# Mutating a nanobody against a DUF600 protein

A phenylalanine stood out from a helix on our target, a DUF600 family protein from Enterobacterales, with a neighbouring loop and strands completing the site. Our binder was a nanobody of 126 residues.

The target sequence: MRDDQEIYNDIGKVLFSIAPEDASKVIVSASLEPENDSGEFTYDYADKNGEEKWINDPRDASPQLLDLLVELRTYLLDAFKSEKPPFWHSCVVTLDVEKVKLNINFKYED

The starting nanobody: QVQLQESGGGLVMTGGSLRLSCAVSGRTSNVLMAAWFRQAPGKEREFVSGMLWFSSRTYSADSVKDRFTISRDKTKNTVYLQMNSLKPEDTAVYYCAAAVFISGYSIKEDSAYDYWGQGTQVTVSS

Modelled complex:
């Protein structure tokens, strides 16, 4: 199983591949099924003036991000050795294009 | 397990040009980004220019963005810094740096970089 940093690298590459030329930030909202076989994705960006816009053609990003986020979820569940490891169904992935910084905010459920 | 070696520094007159080279060796397939930093006497090390290995995007400090260009030769695993219209304030030791992760640090911060060269001196005289 790969290190989470390697998974983060690949997620970043996908977001860079769909970033419009005028993007300062790319935002992806993801919701994954517990069975690891499907998800819902929305793709937005901020332009250089901070104006929020929709990414019109995310190409093959959804199947790539599904595989990567499932891999990340599996990594995180395996790293926790508790009876009830934290489980998330959704997250927001943010790429700061200008700083080359990636952040993922997970939404955990009870 | 990435090694970096700078070359191409030297003495140049104001208004002149230099091209710095950074030979990248070792596990070069893991490199995701490279950058040039510089440190003048009595000053903190500062970001000059950086690039991604997996895209055409480049990044430059405002003070050099119209004069310096970062590039690379994929066949030689070499990163270049083309410096034009040189000024005395460009006098510094120039360092090459490389990263194998997209970290939580900005590409413009030295904490984003895992591997560093030894530096090459650039001196710009009037």
């Amino acid at each position: 199983m790969r290190d989470d940093q390697e998974i983060y690298n690949d997620i970043g590459k996908v977001l860079f591949s769909i970033a419009p030329e005028d993007a300062s930030k790319v935002i992806v909202s993801a919701s994954l099924e517990p069975e690891n076989d499907s998800g819902e994705f929305t793709y937005d960006y901020a332009d250089k003036n901070g104006e929020e816009k929709w990414i019109n053609d995310p190409r093959d990003a959804s199947p790539q991000l599904l595989d990567l986020l499932v891999e990340l979820r599996t990594y995180l569940l395996d790293a926790f050795k508790s009876e009830k490891p934290p489980f998330w169904h959704s997250c927001v992935v943010t790429l700061d294009v200008e700083k080359v910084k990636l952040n993922i905010n997970f939404k955990y459920e009870d | 397990q990435v090694q970096l070696q700078e070359s191409g520094g030297g003495l140049v007159m104001t208004g002149g040009s230099l091209r710095l080279s950074c030979a990248v060796s070792g596990r070069t397939s893991n490199v995701l980004m490279a950058a040039w930093f510089r440190q003048a006497p009595g000053k903190e090390r500062e970001f000059v220019s950086g690039m991604l290995w997996f895209s055409s995007r480049t990044y430059s400090a405002d003070s050099v963005k119209d004069r310096f260009t970062i590039s690379r030769d994929k066949t030689k695993n070499t990163v270049y810094l083309q410096m034009n219209s040189l000024k005395p304030e460009d006098t510094a030791v120039y360092y090459c740096a490389a990263a194998v992760f997209i970290s939580g640090y900005s590409i413009k911060e030295d904490s984003a970089y895992d591997y560093w060269g030894q530096g090459t001196q650039v001196t710009v005289s009037s």

Nothing here was measured: the structures were predicted, and each outcome came from comparing the modelled interfaces. Numbering ran sequentially along each chain, without an antibody scheme.

That phenylalanine was the target's F16, and the nanobody's CDR2 lay against it. CDR1 touched the target's N9, while CDR3 reached from the helix to the target's K99 and V100. A script chose the mutations, always in the nanobody, and each step was compared with the current lead.

## L32F/A99R/F101Y

We began with L32 in CDR1, which touched the target's N9, and two CDR3 residues: A99, with no steady contact, and F101, against the target's Q5. The mutated form was predicted to perform better than the start and became the current lead.

F32 reached the target's N9, K13, F16 and V100, R99 hydrogen-bonded to the target's V100 backbone, and Y101 stayed on Q5. The broader ring and the longer, hydrogen-bonding side chain probably helped, though neither was tested alone.

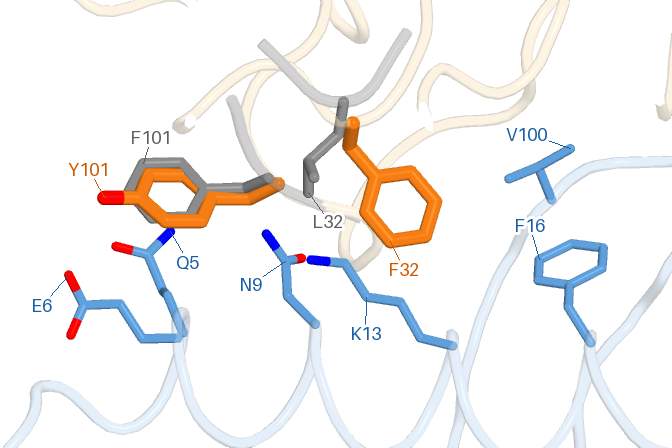
L32F and F101Y near the target's Q5, N9, K13 and F16, with old side chains gray, new ones orange and target residues blue. Dashes in these pictures mark polar contacts in a single prediction; a bond that most other predictions lack is treated as absent in the text.

## F54D/R57W/Y105V

In CDR2, F54 rested on the target's K13 and F16, while R57 touched F16 and hydrogen-bonded to the A19 backbone. Y105 in CDR3 only grazed the target. Modelled binding dropped sharply, and the lead stayed.

The variant could not be placed reliably. A small, charged aspartate was probably poor cover for the target's F16.

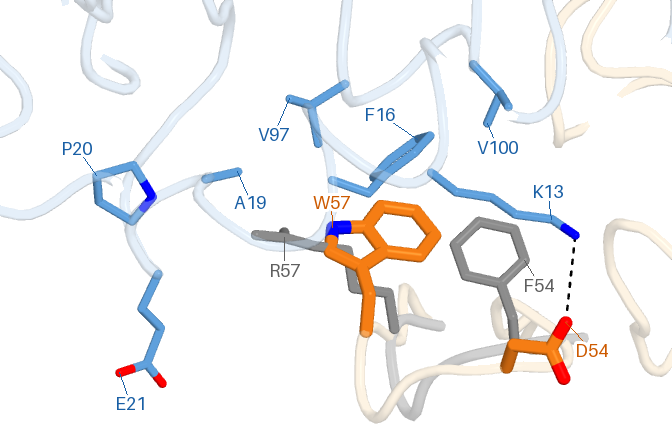
R57W and F54D near the target's K13, F16 and A19.

## M33R/L52V/S103L

M33 in CDR1 touched the target's V100, L52 in CDR2 met its F16, and S103 in CDR3 brushed its Y8. Introducing these mutations greatly lowered predicted affinity, so they were dropped.

No dependable pose emerged. Putting a charge beside valine and shortening the leucine may both have spoiled a nonpolar patch.

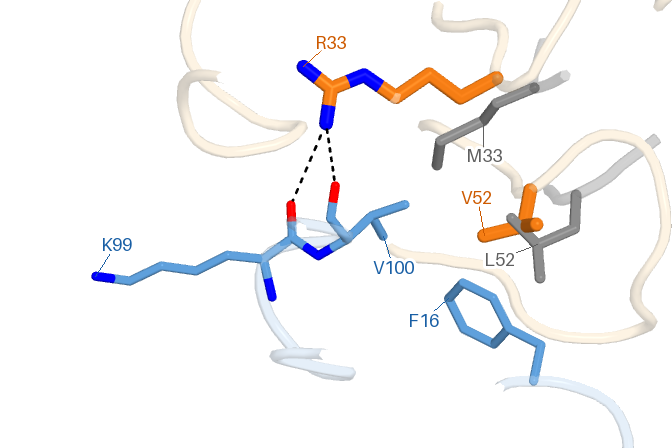
L52V and M33R near the target's F16, K99 and V100.

## F32P/S56G/V100I/Y101F

F32 spanned the target's N9, K13, F16 and V100, and S56 had no steady partner. The nanobody's own V100 bonded through its backbone to N9, and Y101 lay on Q5. This form was predicted to perform far worse than the lead, which we kept.

Its position was uncertain. Proline was a likely culprit, since it removed the aromatic ring and constrained CDR1's backbone.

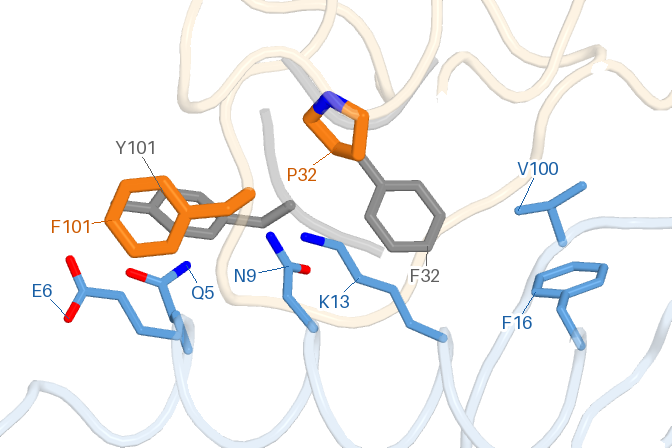
F32P and Y101F, laid onto the earlier design's pose, near the target's Q5, N9, K13 and F16.

## Y59I/I102V/Y105R

Y59 in CDR2 hydrogen-bonded to the target's V97 backbone and lay against its E98 and V100. I102 in CDR3 touched the target's Y8, V100, K101 and L102, with a backbone bond to N9, while Y105 was marginal. Computed binding fell steeply, and the lead held.

I59, lacking a hydroxyl, kept only the target's V100. V102 retained the N9 bond but lost Y8 and K101, and R105 found no steady partner. The shorter reach at 59 and 102 plausibly explained the loss.

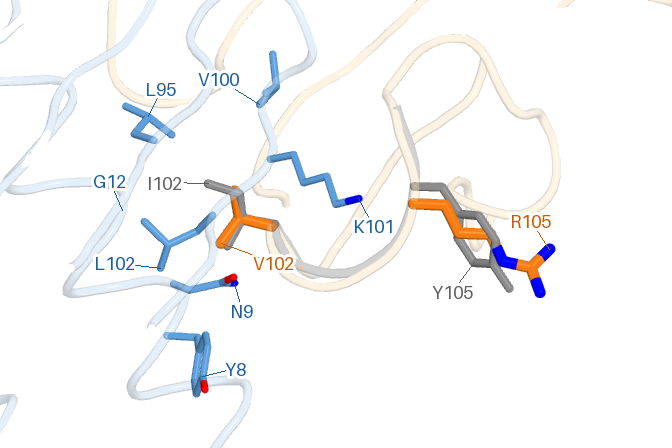
I102V and Y105R near the target's Y8, N9, V100 and L102.

## F54N/R57Q/Y101F/Y105L

F54 and R57 both met the target's F16, Y101 touched its Q5, and Y105 skimmed its K99 to K101. These mutations cut predicted affinity severely and were discarded.

The model settled on no clear arrangement. Neutral asparagine had not rescued position 54, suggesting a need for the ring, although R57 had changed both times too.

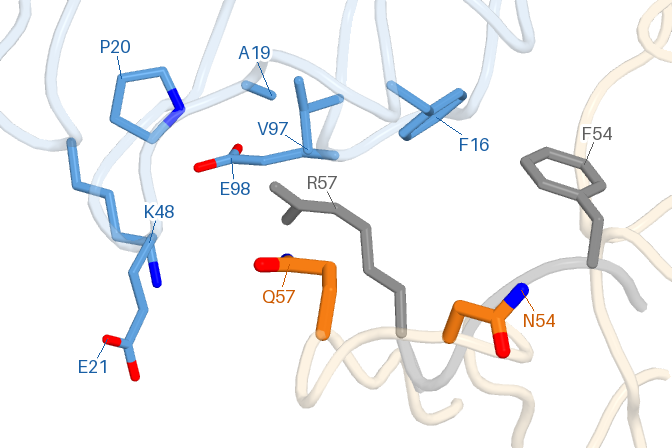
R57Q and F54N near the target's F16, A19 and K48.

## F32I/R57S/S106R

F32 bridged the target's helix and V100, R57 reached its F16 and A19, and S106 in CDR3 touched its K99. The variant was expected to perform far worse, leaving the lead unchanged.

No pose was trustworthy. Isoleucine may have covered less than the ring, and arginine could have been repelled by the target's K99.

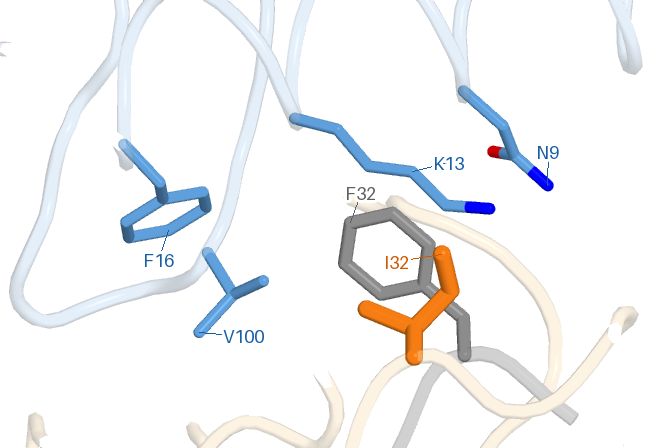
F32I near the target's N9, K13, F16 and V100.

## V100L/S103T/Y105R/I107Y

All four lay in CDR3. The nanobody's V100 held N9 through its backbone, while S103 and Y105 made only glancing contact. I107 paired backbones with the target's K99 and touched the target's V100. Modelled binding rose, and this became the current lead.

L100 kept the N9 bond. T103 hydrogen-bonded to the target's Q5 and met Y8, and Y107 lay across the target's K99 and V100. These gains apparently outweighed losses elsewhere, including R99's hydrogen bond. R105, again without a steady partner, may simply have come along.

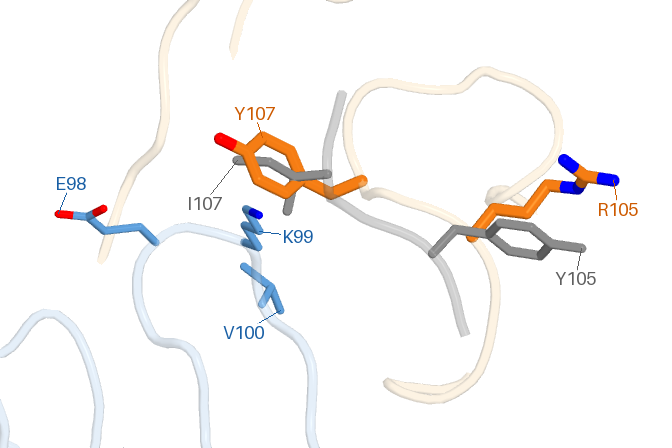
I107Y and Y105R near the target's E98, K99 and V100.

## W53G/S56G/K108A

W53 and S56 in CDR2 and K108 in CDR3 had no steady target contact. Introducing the three mutations raised predicted affinity, and we carried them forward.

The new residues stayed out of contact too, but others shifted. L52 regained the target's V100, R99 recovered its hydrogen bond and Y101 reached N9, while F32 and R57 left F16. Perhaps the glycines let CDR2 settle differently, but the contacts did not establish a cause.

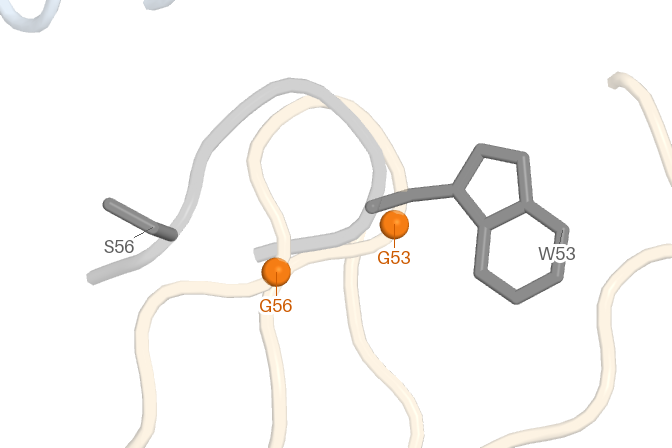
W53G and S56G, with no target residue close enough to be drawn.

## Y101L/T103V/R105L

Y101 now lay on the target's Q5 and N9, T103 paired backbones with its L102, and R105 was peripheral. This form was computed to perform far worse than the lead and was set aside.

L101 exchanged N9 for Y8. V103 touched Y8 and L102, the backbone pairing passed to I102, and L105 remained peripheral. Both L52 and I102 lost the target's V100, so a shift off that valine may have been the cost.

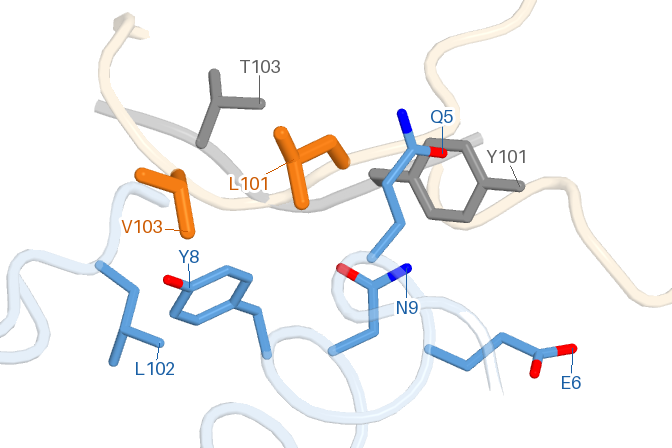
Y101L and T103V near the target's Q5, Y8, N9 and L102.

## I102K/G104I/R105Y

I102 sat against the target's V100, K101 and L102, its backbone bonded to N9. G104 and R105 only brushed that stretch. Predicted binding dropped heavily, so the lead remained.

The variant had no reliable placement. Lysine probably put a charge into a largely nonpolar spot, and isoleucine at 104 may have hindered a turn that glycine allowed.

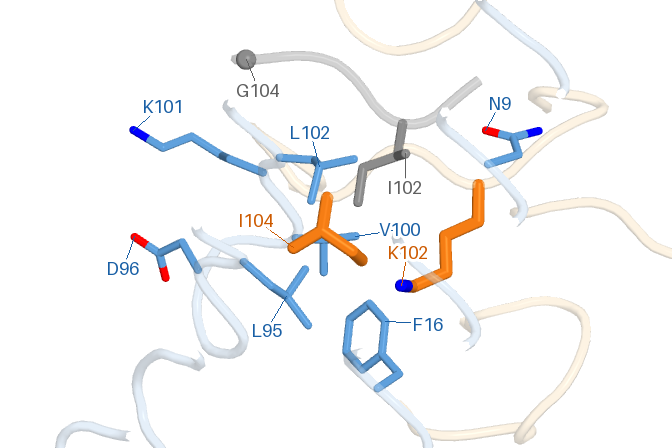
I102K and G104I, laid onto the earlier design's pose, near the target's N9, V100, K101 and L102.

## I102S/G104S/R105K

The same positions changed again: I102, nestled against the target's V100 to L102, and its lightly touching neighbours G104 and R105. The mutations lowered expected affinity by a wide margin and were not kept.

S102 retained the backbone bond to N9 and even added a side-chain one, but lost the target's V100 and K101. S104 and K105 stayed marginal. Apparently a hydrogen bond could not replace isoleucine's nonpolar bulk.

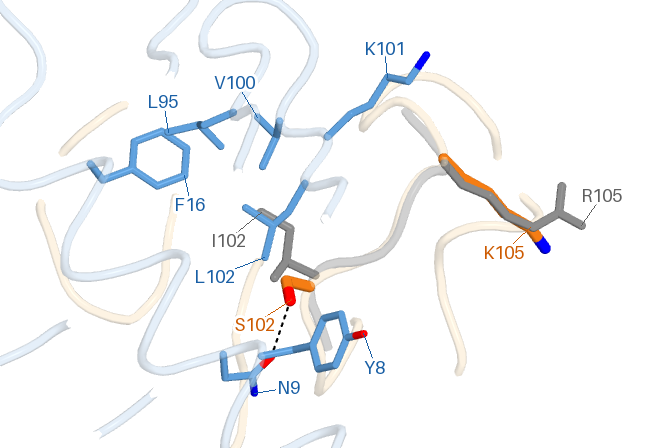
I102S and R105K near the target's N9, V100, K101 and L102.

## Y59S/L100F/Y101K

Y59 held the target's V97 backbone, E98 and V100. L100 bonded through its backbone to N9, and Y101 covered Q5 and N9. In the model this form performed far worse, and we kept the lead.

No convincing complex formed. Serine offered a hydroxyl but was probably too short to stand in for Y59, and the ring at 101 was gone as well.

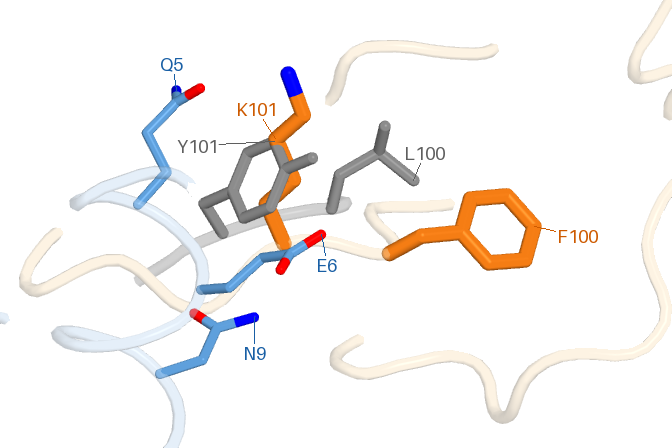
Y101K and L100F, laid onto the earlier design's pose, near the target's Q5, E6 and N9.

## Y59T/Y101I/S106D

Y59 gripped the target's V97 loop, Y101 lay along its helix, and S106 grazed its K99 and K101. Computed binding fell a long way, leaving the lead in place.

The pose was unresolved. Any attraction between aspartate and those lysines seemingly failed to offset losing both tyrosines.

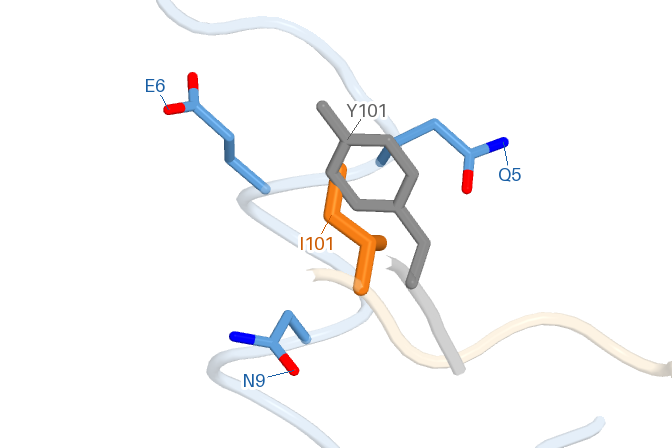
Y101I near the target's Q5, E6 and N9.

## F32D/F54Y/Y59I

F32 touched the target's N9 and K13, F54 its K13 and F16, and Y59 its V97, E98 and V100. Introducing these mutations reduced predicted affinity drastically, and they were dropped.

The model could not place this variant with confidence. Losing the rings at 32 and 59 may have been enough, so the milder F54Y could not be judged.

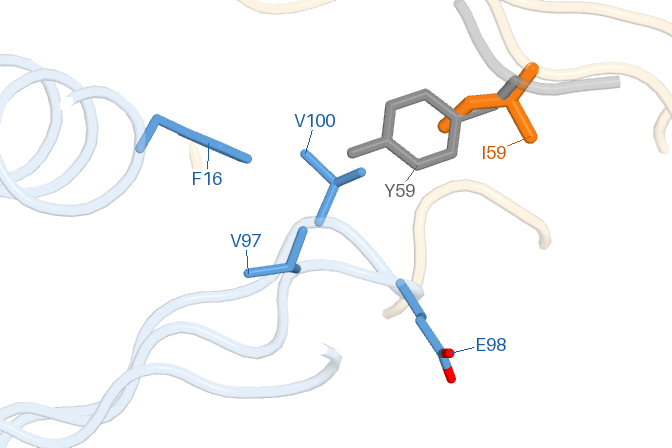
Y59I near the target's F16, V97, E98 and V100.

## S29D/Y101G/T103L

S29 in CDR1 had no steady contact, Y101 rested on the target's Q5 and N9, and T103 paired with its L102 backbone. This form was predicted to perform worse than the lead, which stood.

D29 stayed clear, G101 hardly reached the helix, and L103 touched the target's Y8. I102 and G104 took over the backbone pairing, while L52 lost the target's V100. The missing ring likely contributed.

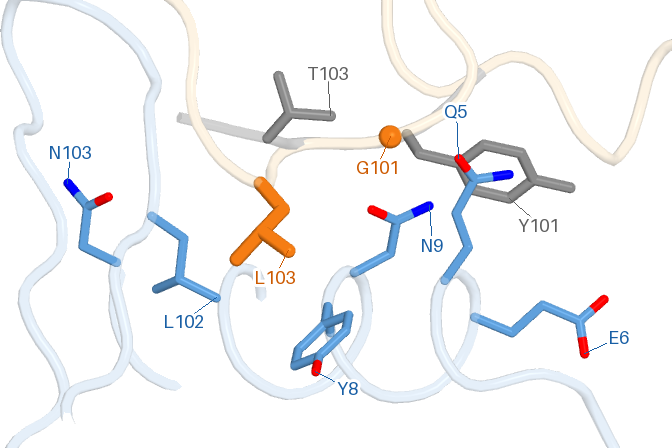
T103L and Y101G near the target's Q5, Y8, N9 and L102.

## What this target wanted

The best design combined L32F/A99R/F101Y, V100L/S103T/Y105R/I107Y and W53G/S56G/K108A. It was predicted to bind far better than the start, with a confidently modelled interface.

Its sequence: QVQLQESGGGLVMTGGSLRLSCAVSGRTSNVFMAAWFRQAPGKEREFVSGMLGFSGRTYSADSVKDRFTISRDKTKNTVYLQMNSLKPEDTAVYYCAARLYITGRSYAEDSAYDYWGQGTQVTVSS

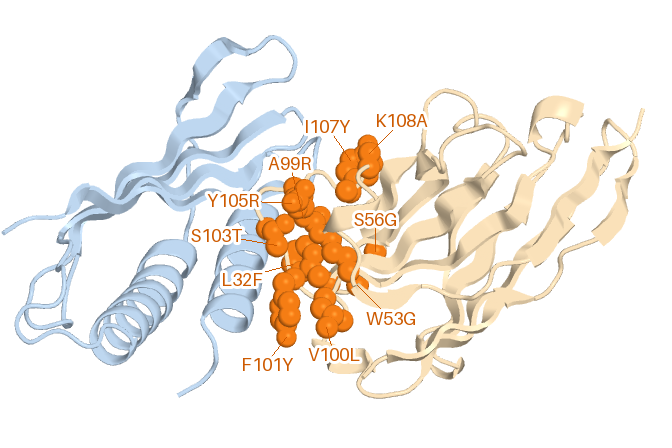
The whole final complex, with the target pale blue, the nanobody pale orange and side chains that differ from the start as orange spheres.

Since mutations always came in groups, the lessons for single positions were inferences. The predictions favored aromatic cover along the target's helix: the nanobody's F32 on N9 and K13, F54 on K13 and F16, and Y101 on Q5 and N9. They favored nonpolar bulk around the target's V100, from L52, I102 and Y107, and a tyrosine at 59, long enough to touch that valine and hydrogen-bond to the V97 backbone.

The favored CDR3 also used its main chain, with L100 and I102 bonding to the target's N9, T103 to its L102 and Y107 to its K99. The long R99 reached the target's V100 backbone. Small residues suited the nanobody's positions 53, 56 and 108, away from the interface, while 105 offered little contact. R57 ended near the like charge of the target's K48, though no variant replacing it improved.

What the predictions disfavored was giving up the rings at 32, 54, 59 or 101, shrinking L52 or I102, or placing charge against the patch formed by the target's F16 and V100.